User: The target is the putative DLP12 prophage antitermination protein Q from Morganellaceae.

Target sequence: MYRDMQKILSHWGGWVVQGRVNIGWKSVSAGFENAVTYTSNNKLSCSDDDGMVIDGCVAKLRNVGMSQECDFIEDHYVKGISKRAIGRSSKLSESEVRKRMLLAESFILGCLEVLNKNS

Starting minibinder sequence: NNFDSGFVELDVKLPGGISATINIDLKEAEVIVTIHQELSIEILEATIARIREFIRKNRSRLSKKVLRTLRIALRILERELSKLQ

Predicted complex (target, then binder):
Amino acid sequence: MYRDMQKILSHWGGWVVQGRVNIGWKSVSAGFENAVTYTSNNKLSCSDDDGMVIDGCVAKLRNVGMSQECDFIEDHYVKGISKRAIGRSSKLSESEVRKRMLLAESFILGCLEVLNKNS
Amino acid sequence: NNFDSGFVELDVKLPGGISATINIDLKEAEVIVTIHQELSIEILEATIARIREFIRKNRSRLSKKVLRTLRIALRILERELSKLQ
């Protein structure tokens, strides 16, 4: 089951990086700043229908108080950042990052199972 | 109707005028968000709300690729908002 979620989210991450998005704002220190662009060698993808469903489930993490876990999912599956590096930037052990990511992945699986049952 | 041109511009207004613009190329499924001030909770929430409103009102007229790009824009903005909270 967790292998299936890791594959699903890897395909979703590849699907996300295909989006043509640019977001920028004024910055005191830099004059103008852009949101971090997605740069990934991930060539995996999924259909637009599957991508939209998965994306909606990932976004629900923020609705249930798991915003940091959502950030970890995005950092890892969309941006390709290792769980060790996520731990360094978040001041958490790699083990703690893995645990929180497993919780987030289980939540997303639950959302997907509910959607399949209702379809 | 801006949909006929293939290009849509959304204004995000706060006191003092337009504080951000959202430019959508419907044919290329490209979204450019330009925030004309430093990030704040207020401008991020307003920009997110404007994009969500646009999706809600126009979902049936938007291609899946445009919807994908708008959802990605929301995700990035929500991430920036989370950093300030």

All structures and binding outcomes here are computed predictions, not experimental measurements.

What would you expect R to N at position 79 of the binder to do to binding strength, if anything?

Reply: Probably weaken it a great deal. On the binder's second helix, R79 forms salt bridges with the target's D71, E74 and D75, despite lying near the target's positive R62 and K79. Asparagine offers only a hydrogen bond to target R62. Pairing with the acidic patch seems to outweigh the nearby repulsion, and the starting design remains the baseline.

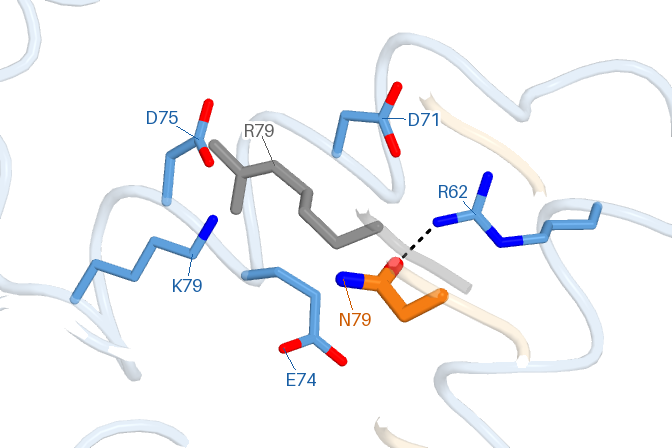
R to N at position 79, with the old side chain gray, the new one orange, and target R62, D71, E74, D75 and K79 blue. In every panel, a dashed line is a polar contact in that particular model; the text goes by what most predictions agree on, which may be fewer bonds.

User: Is the design with E to S at position 80 worse at binding than the baseline?

Reply: No, it is predicted to be about equivalent. Binder E80, on the same helix, rests against target W25, while the shorter serine makes no lasting contact. That packing appears dispensable, but the substitution is not kept.

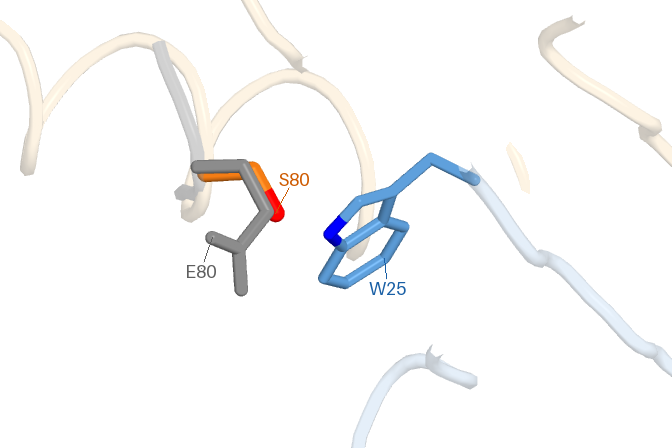
E to S at position 80, beside target W25.

User: Classify K to R at position 64 as affinity-enhancing, affinity-reducing or neutral.

Reply: Neutral, by prediction. Either side chain reaches from the second helix to form a salt bridge with target D49, so the shared positive charge probably matters more than the shape. The baseline keeps K64.

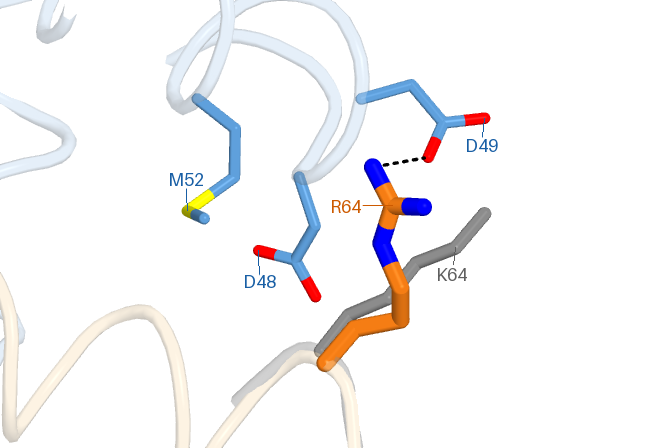
K to R at position 64, with target D48, D49 and M52.

User: If a design with I to Y at position 76 were built, would it beat the baseline?

Reply: Probably not; their predicted binding is even. Binder I76, in the second helix, lies against target V21 and I23. Tyrosine retains target I23 and trades V21 for V16, A35 and V36. Other contacts come and go, including a lost salt bridge from binder E28 to target R20, so gains and losses may cancel. I76 stays.

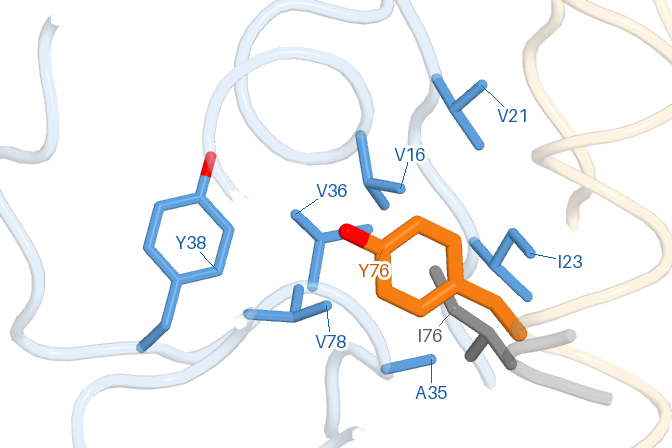
I to Y at position 76, among target V16, V21, I23, A35 and V36.

User: Describe the change in predicted affinity from E to D at position 28.

Reply: It holds steady. Binder E28 forms a salt bridge from a loop to target R20, which the shorter aspartate only grazes. This bridge apparently contributes little, and the baseline is unchanged.

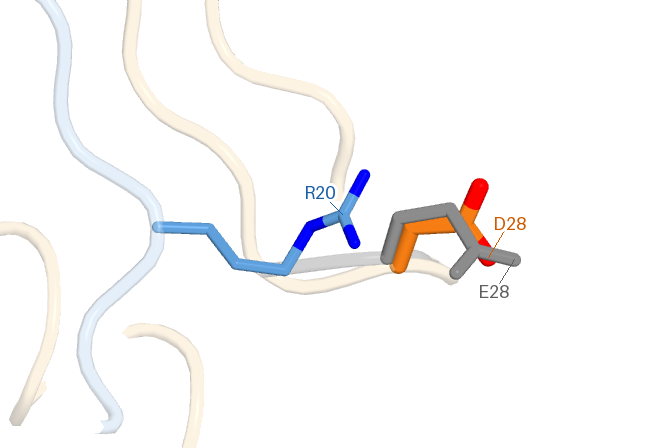
E to D at position 28, near target R20.

User: Does L to F at position 67 improve complementarity at the interface?

Reply: No, modelled binding is essentially unchanged. Leucine and phenylalanine both sit against target M52 from the second helix. Binder R75 picks up contact with target A59, with no evident benefit, so L67 remains.

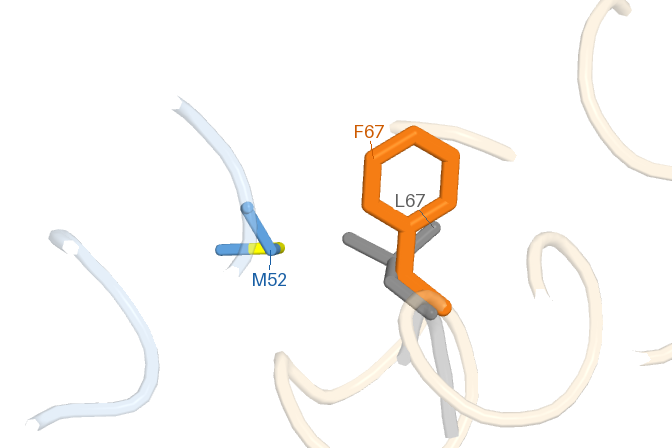
L to F at position 67, beside target M52.

User: How would you expect R to E at position 71 to affect binding?

Reply: It is expected to weaken it. Binder R71, in the second helix, touches target M52 and forms a salt bridge with target D55. Glutamate holds neither contact, and binder E28 also loses its bridge to target R20. Placing a negative charge near the target's aspartate is a plausible cause. The substitution is dropped.

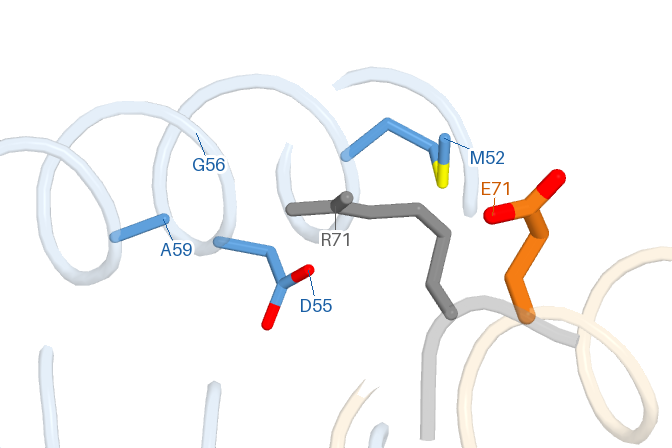
R to E at position 71, with target M52, D55, G56 and A59.

User: Does the design with L to I at position 39 bind less well than the baseline?

Reply: No, the predictions put them level. Both hydrophobic isomers lean on target W25 from a binder loop. A backbone hydrogen bond between binder Q37 and target K26 disappears at no apparent cost. The baseline retains L39.

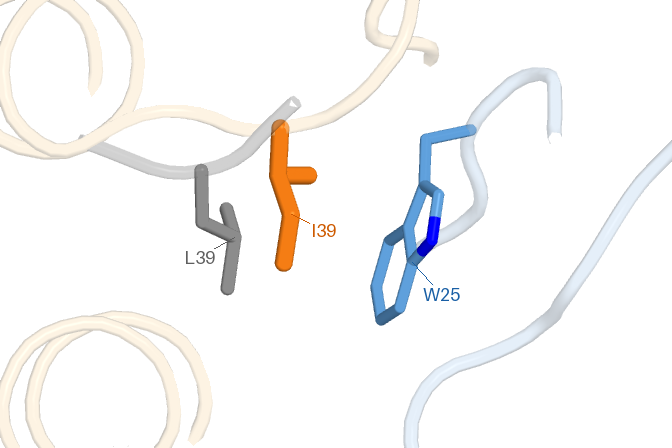
L to I at position 39, next to target W25.

User: Would you class R to Y at position 71 as enhancing affinity, reducing it or neutral?

Reply: Affinity-enhancing, in the predictions. Tyrosine gives up arginine's packing against target M52 and its salt bridge with target D55, which the ring only brushes. Elsewhere, binder T69 gains contact with target R20, while binder R68 loses its bridge to target D48.

These contacts do not readily explain the gain. They do suggest that glutamate's setback here involves more than a missing salt bridge, since tyrosine lacks it too. Y71 enters the baseline.

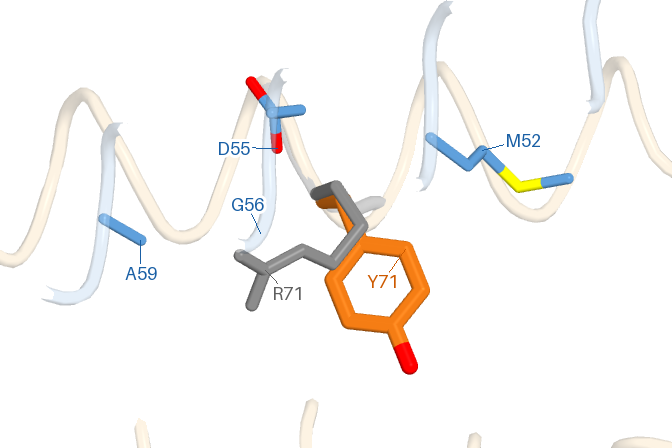
R to Y at position 71, with target M52, D55, G56 and A59.

User: Would a design with R to N at position 75 outperform this baseline?

Reply: Probably not; it is predicted to fall far short. From the second helix, binder R75 pairs with target D55 and lies against target A59 and E74. Asparagine has no stable contact, presumably lacking both the reach and the charge for this acidic surface. The backbone hydrogen bond from binder I35 to target K26 is also lost. R75 stays.

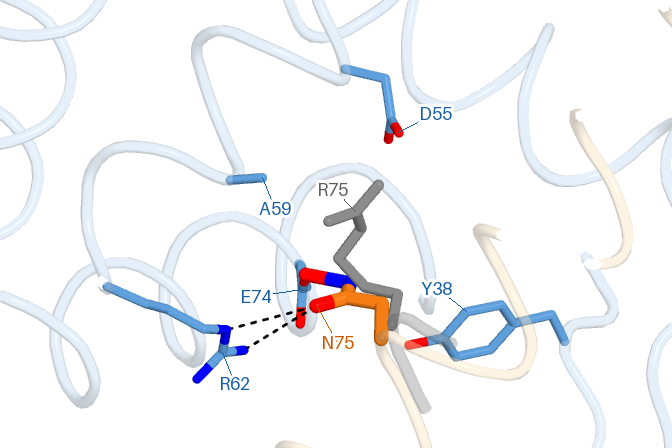
R to N at position 75, with target D55, A59, R62 and E74.

User: What happens to predicted affinity with T to N at position 69?

Reply: It rises. Binder T69, in the second helix, touches only target R20. Asparagine fits against target G19, R20 and V21 and hydrogen-bonds to the backbone of R20. Its amide reaches farther than threonine's hydroxyl, which may let it secure this target loop. Binder R68 also regains its bridge to target D48 while letting go of target Q18. N69 joins Y71 in the baseline.

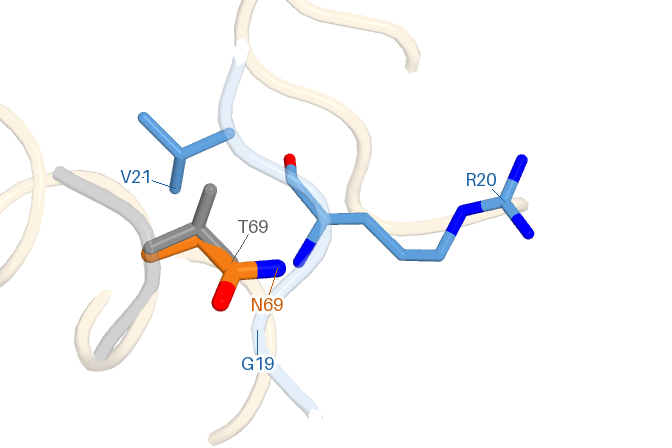
T to N at position 69, alongside target G19, R20 and V21.

User: Does R to L at position 68 give a better fit to the target?

Reply: No, predicted binding worsens sharply. Binder R68, also in the second helix, rests on target W15 and forms a salt bridge with target D48. Leucine touches target W15, D48 and M52, but its side chain has no charge and cannot donate a hydrogen bond. Packing alone seems insufficient beside this acidic residue, and leucine is not kept.

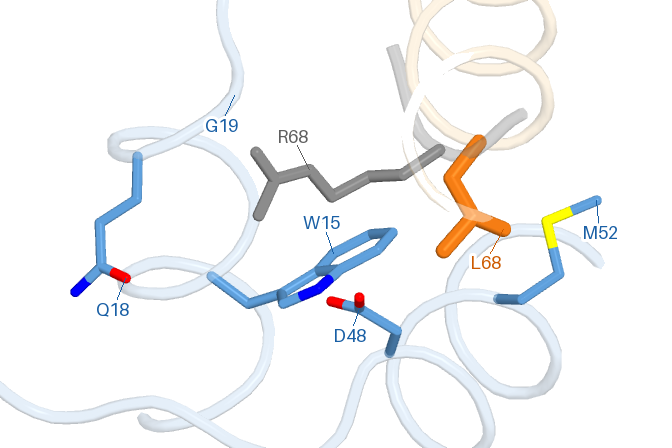
R to L at position 68, with target W15, D48 and M52.

User: What effect, if any, would you expect from V to L at position 33?

Reply: Probably none on predicted binding. Binder V33 lies in the third strand, where its backbone hydrogen-bonds to the backbone of target N22 and G24 and its side chain meets target I23. Leucine preserves all of this, although binder I35 loses its backbone bond to target K26. V33 remains.

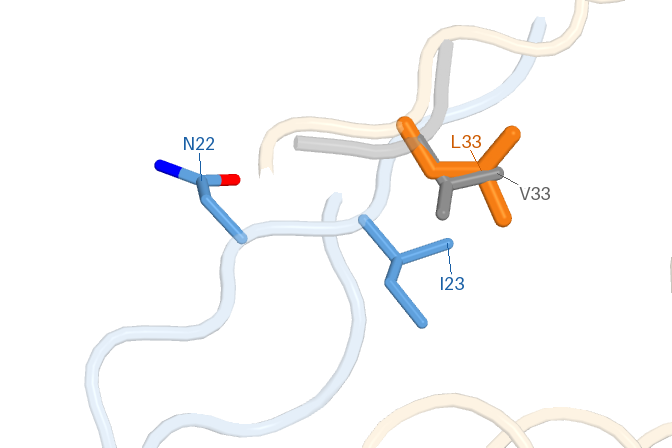
V to L at position 33, beside target N22 and I23.

User: Is the design with V to Y at position 33 a poorer binder than the baseline?

Reply: Yes, it is predicted to be worse. Tyrosine scarcely reaches target N22, losing valine's backbone bonds and its contact with target I23. The bond between binder I35 and target K26 goes too, but that also happens with leucine. The likelier cause is a ring too bulky to let the strands pair closely here. The baseline stands.

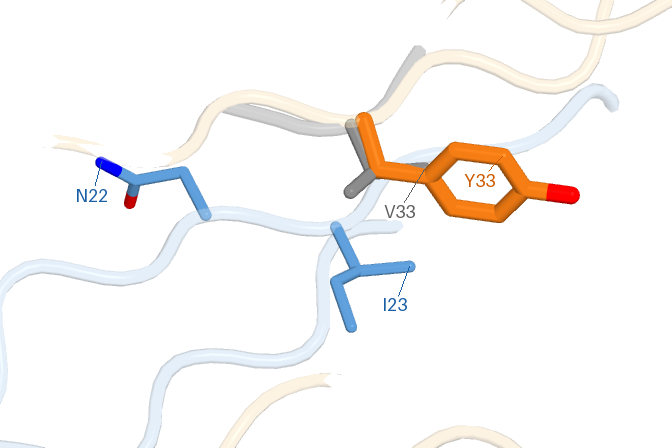
V to Y at position 33, beside target N22 and I23.

User: On the current baseline, is L to F at position 67 affinity-enhancing, affinity-reducing or neutral?

Reply: Strongly affinity-reducing, as computed. Binder L67 now only skims target M52, and phenylalanine makes fuller contact. However, binder T34, I35 and K64 lose contacts with target F32, K26 and D49, respectively.

The same substitution is neutral in the starting design, so the ring may be harder to accommodate with binder Y71 and N69 present. The contacts leave the size of the drop unexplained. L67 is retained.

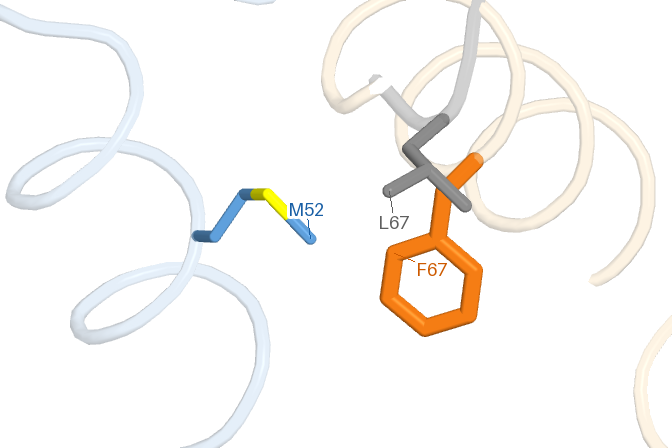
L to F at position 67, with target M52.

User: Assuming it were built, would a design with R to K at position 68 beat the baseline?

Reply: Most likely, yes, going by predicted binding. Lysine keeps arginine's packing against target W15 and adds a hydrogen bond to that residue's backbone, while the salt bridge to target D48 is lost. Taken with the leucine result, this suggests that the site prefers a positive hydrogen-bond donor, with lysine better placed to meet the backbone. K68 is carried forward with N69 and Y71.

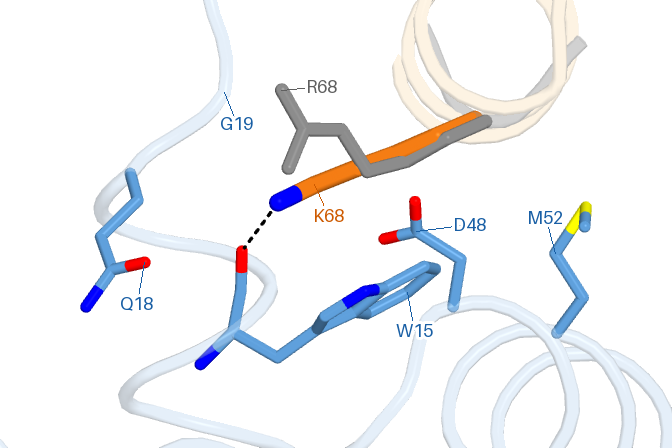
R to K at position 68, with target W15, Q18 and D48.

User: How does predicted affinity respond to L to M at position 39?

Reply: It stays about the same. Methionine covers target W25 from the loop, as leucine and isoleucine do, suggesting that several hydrophobic shapes serve. Binder Q37 loses its backbone bond to target K26, and binder E80 its contact with target W25, without a clear penalty. L39 stays.

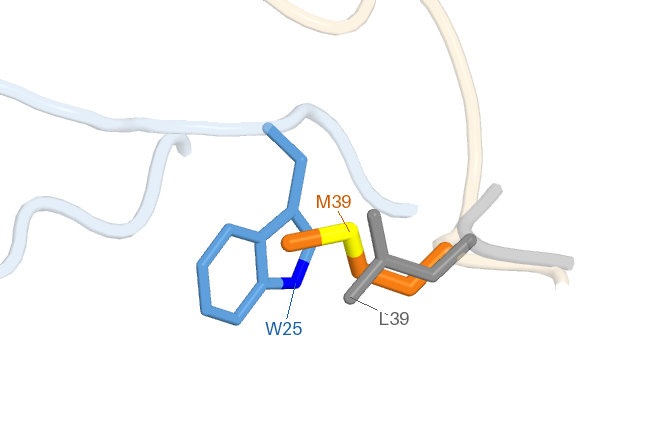
L to M at position 39, next to target W25.

User: Does K to H at position 65 make the interface more complementary?

Reply: No, computed binding is about level. Binder K65, in the second helix, lies against target D48 and forms a salt bridge with it. Histidine hydrogen-bonds to the same residue, which appears to be an adequate replacement. The baseline keeps K65.

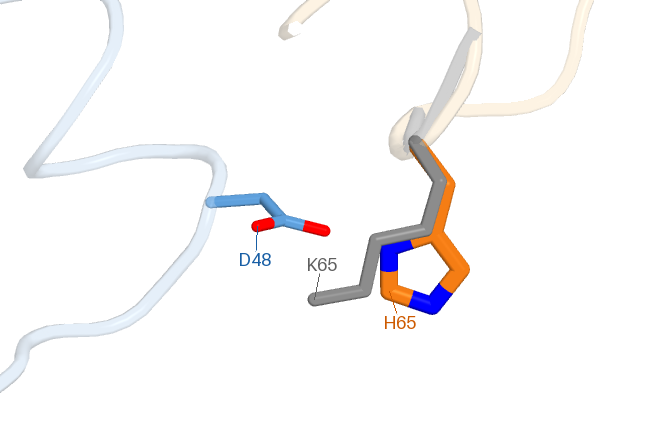
K to H at position 65, near target D48.

User: Which design comes out best overall, and what does this target want from a binder?

Reply: The best design combines R to K at position 68, T to N at position 69 and R to Y at position 71. It is predicted to bind far better than the start, and its interface is modelled with confidence.

Its sequence is: NNFDSGFVELDVKLPGGISATINIDLKEAEVIVTIHQELSIEILEATIARIREFIRKNRSRLSKKVLKNLYIALRILERELSKLQ

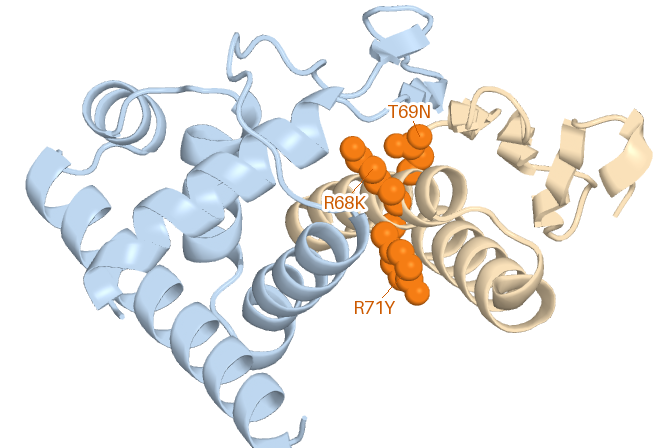
The whole final complex, with the target pale blue, the binder pale orange, and side chains that differ from the start as orange spheres.

The predictions favor a binder that pairs a strand with the target's backbone and lays a helix across its hydrophobic and acidic surfaces. Binder V31, V33, I35 and the adjoining Q37 make backbone hydrogen bonds along target R20 to K26, with valine or leucine suiting position 33. Binder I72, I76 and L77 cover the patch formed by target V16, V21 and I23, and a hydrophobic side chain at binder position 39 meets target W25.

On the helix, the predictions favor long, positive side chains at positions 75 and 79, where arginines face target D55, D71, E74 and D75. They prefer lysine at 68 and asparagine at 69, which hydrogen-bond to the target backbone at W15 and R20. Tyrosine is preferred at 71 and rests against target M52 in the final complex, though the source of its advantage is uncertain. Binder positions 28, 39, 64, 65, 76 and 80 tolerate the substitutions tried.

The choices to avoid, by these predictions, are asparagine at 75 or 79, leucine at 68, a negative charge at 71, a bulky ring at 33, and phenylalanine at 67 once the binder carries N69 and Y71.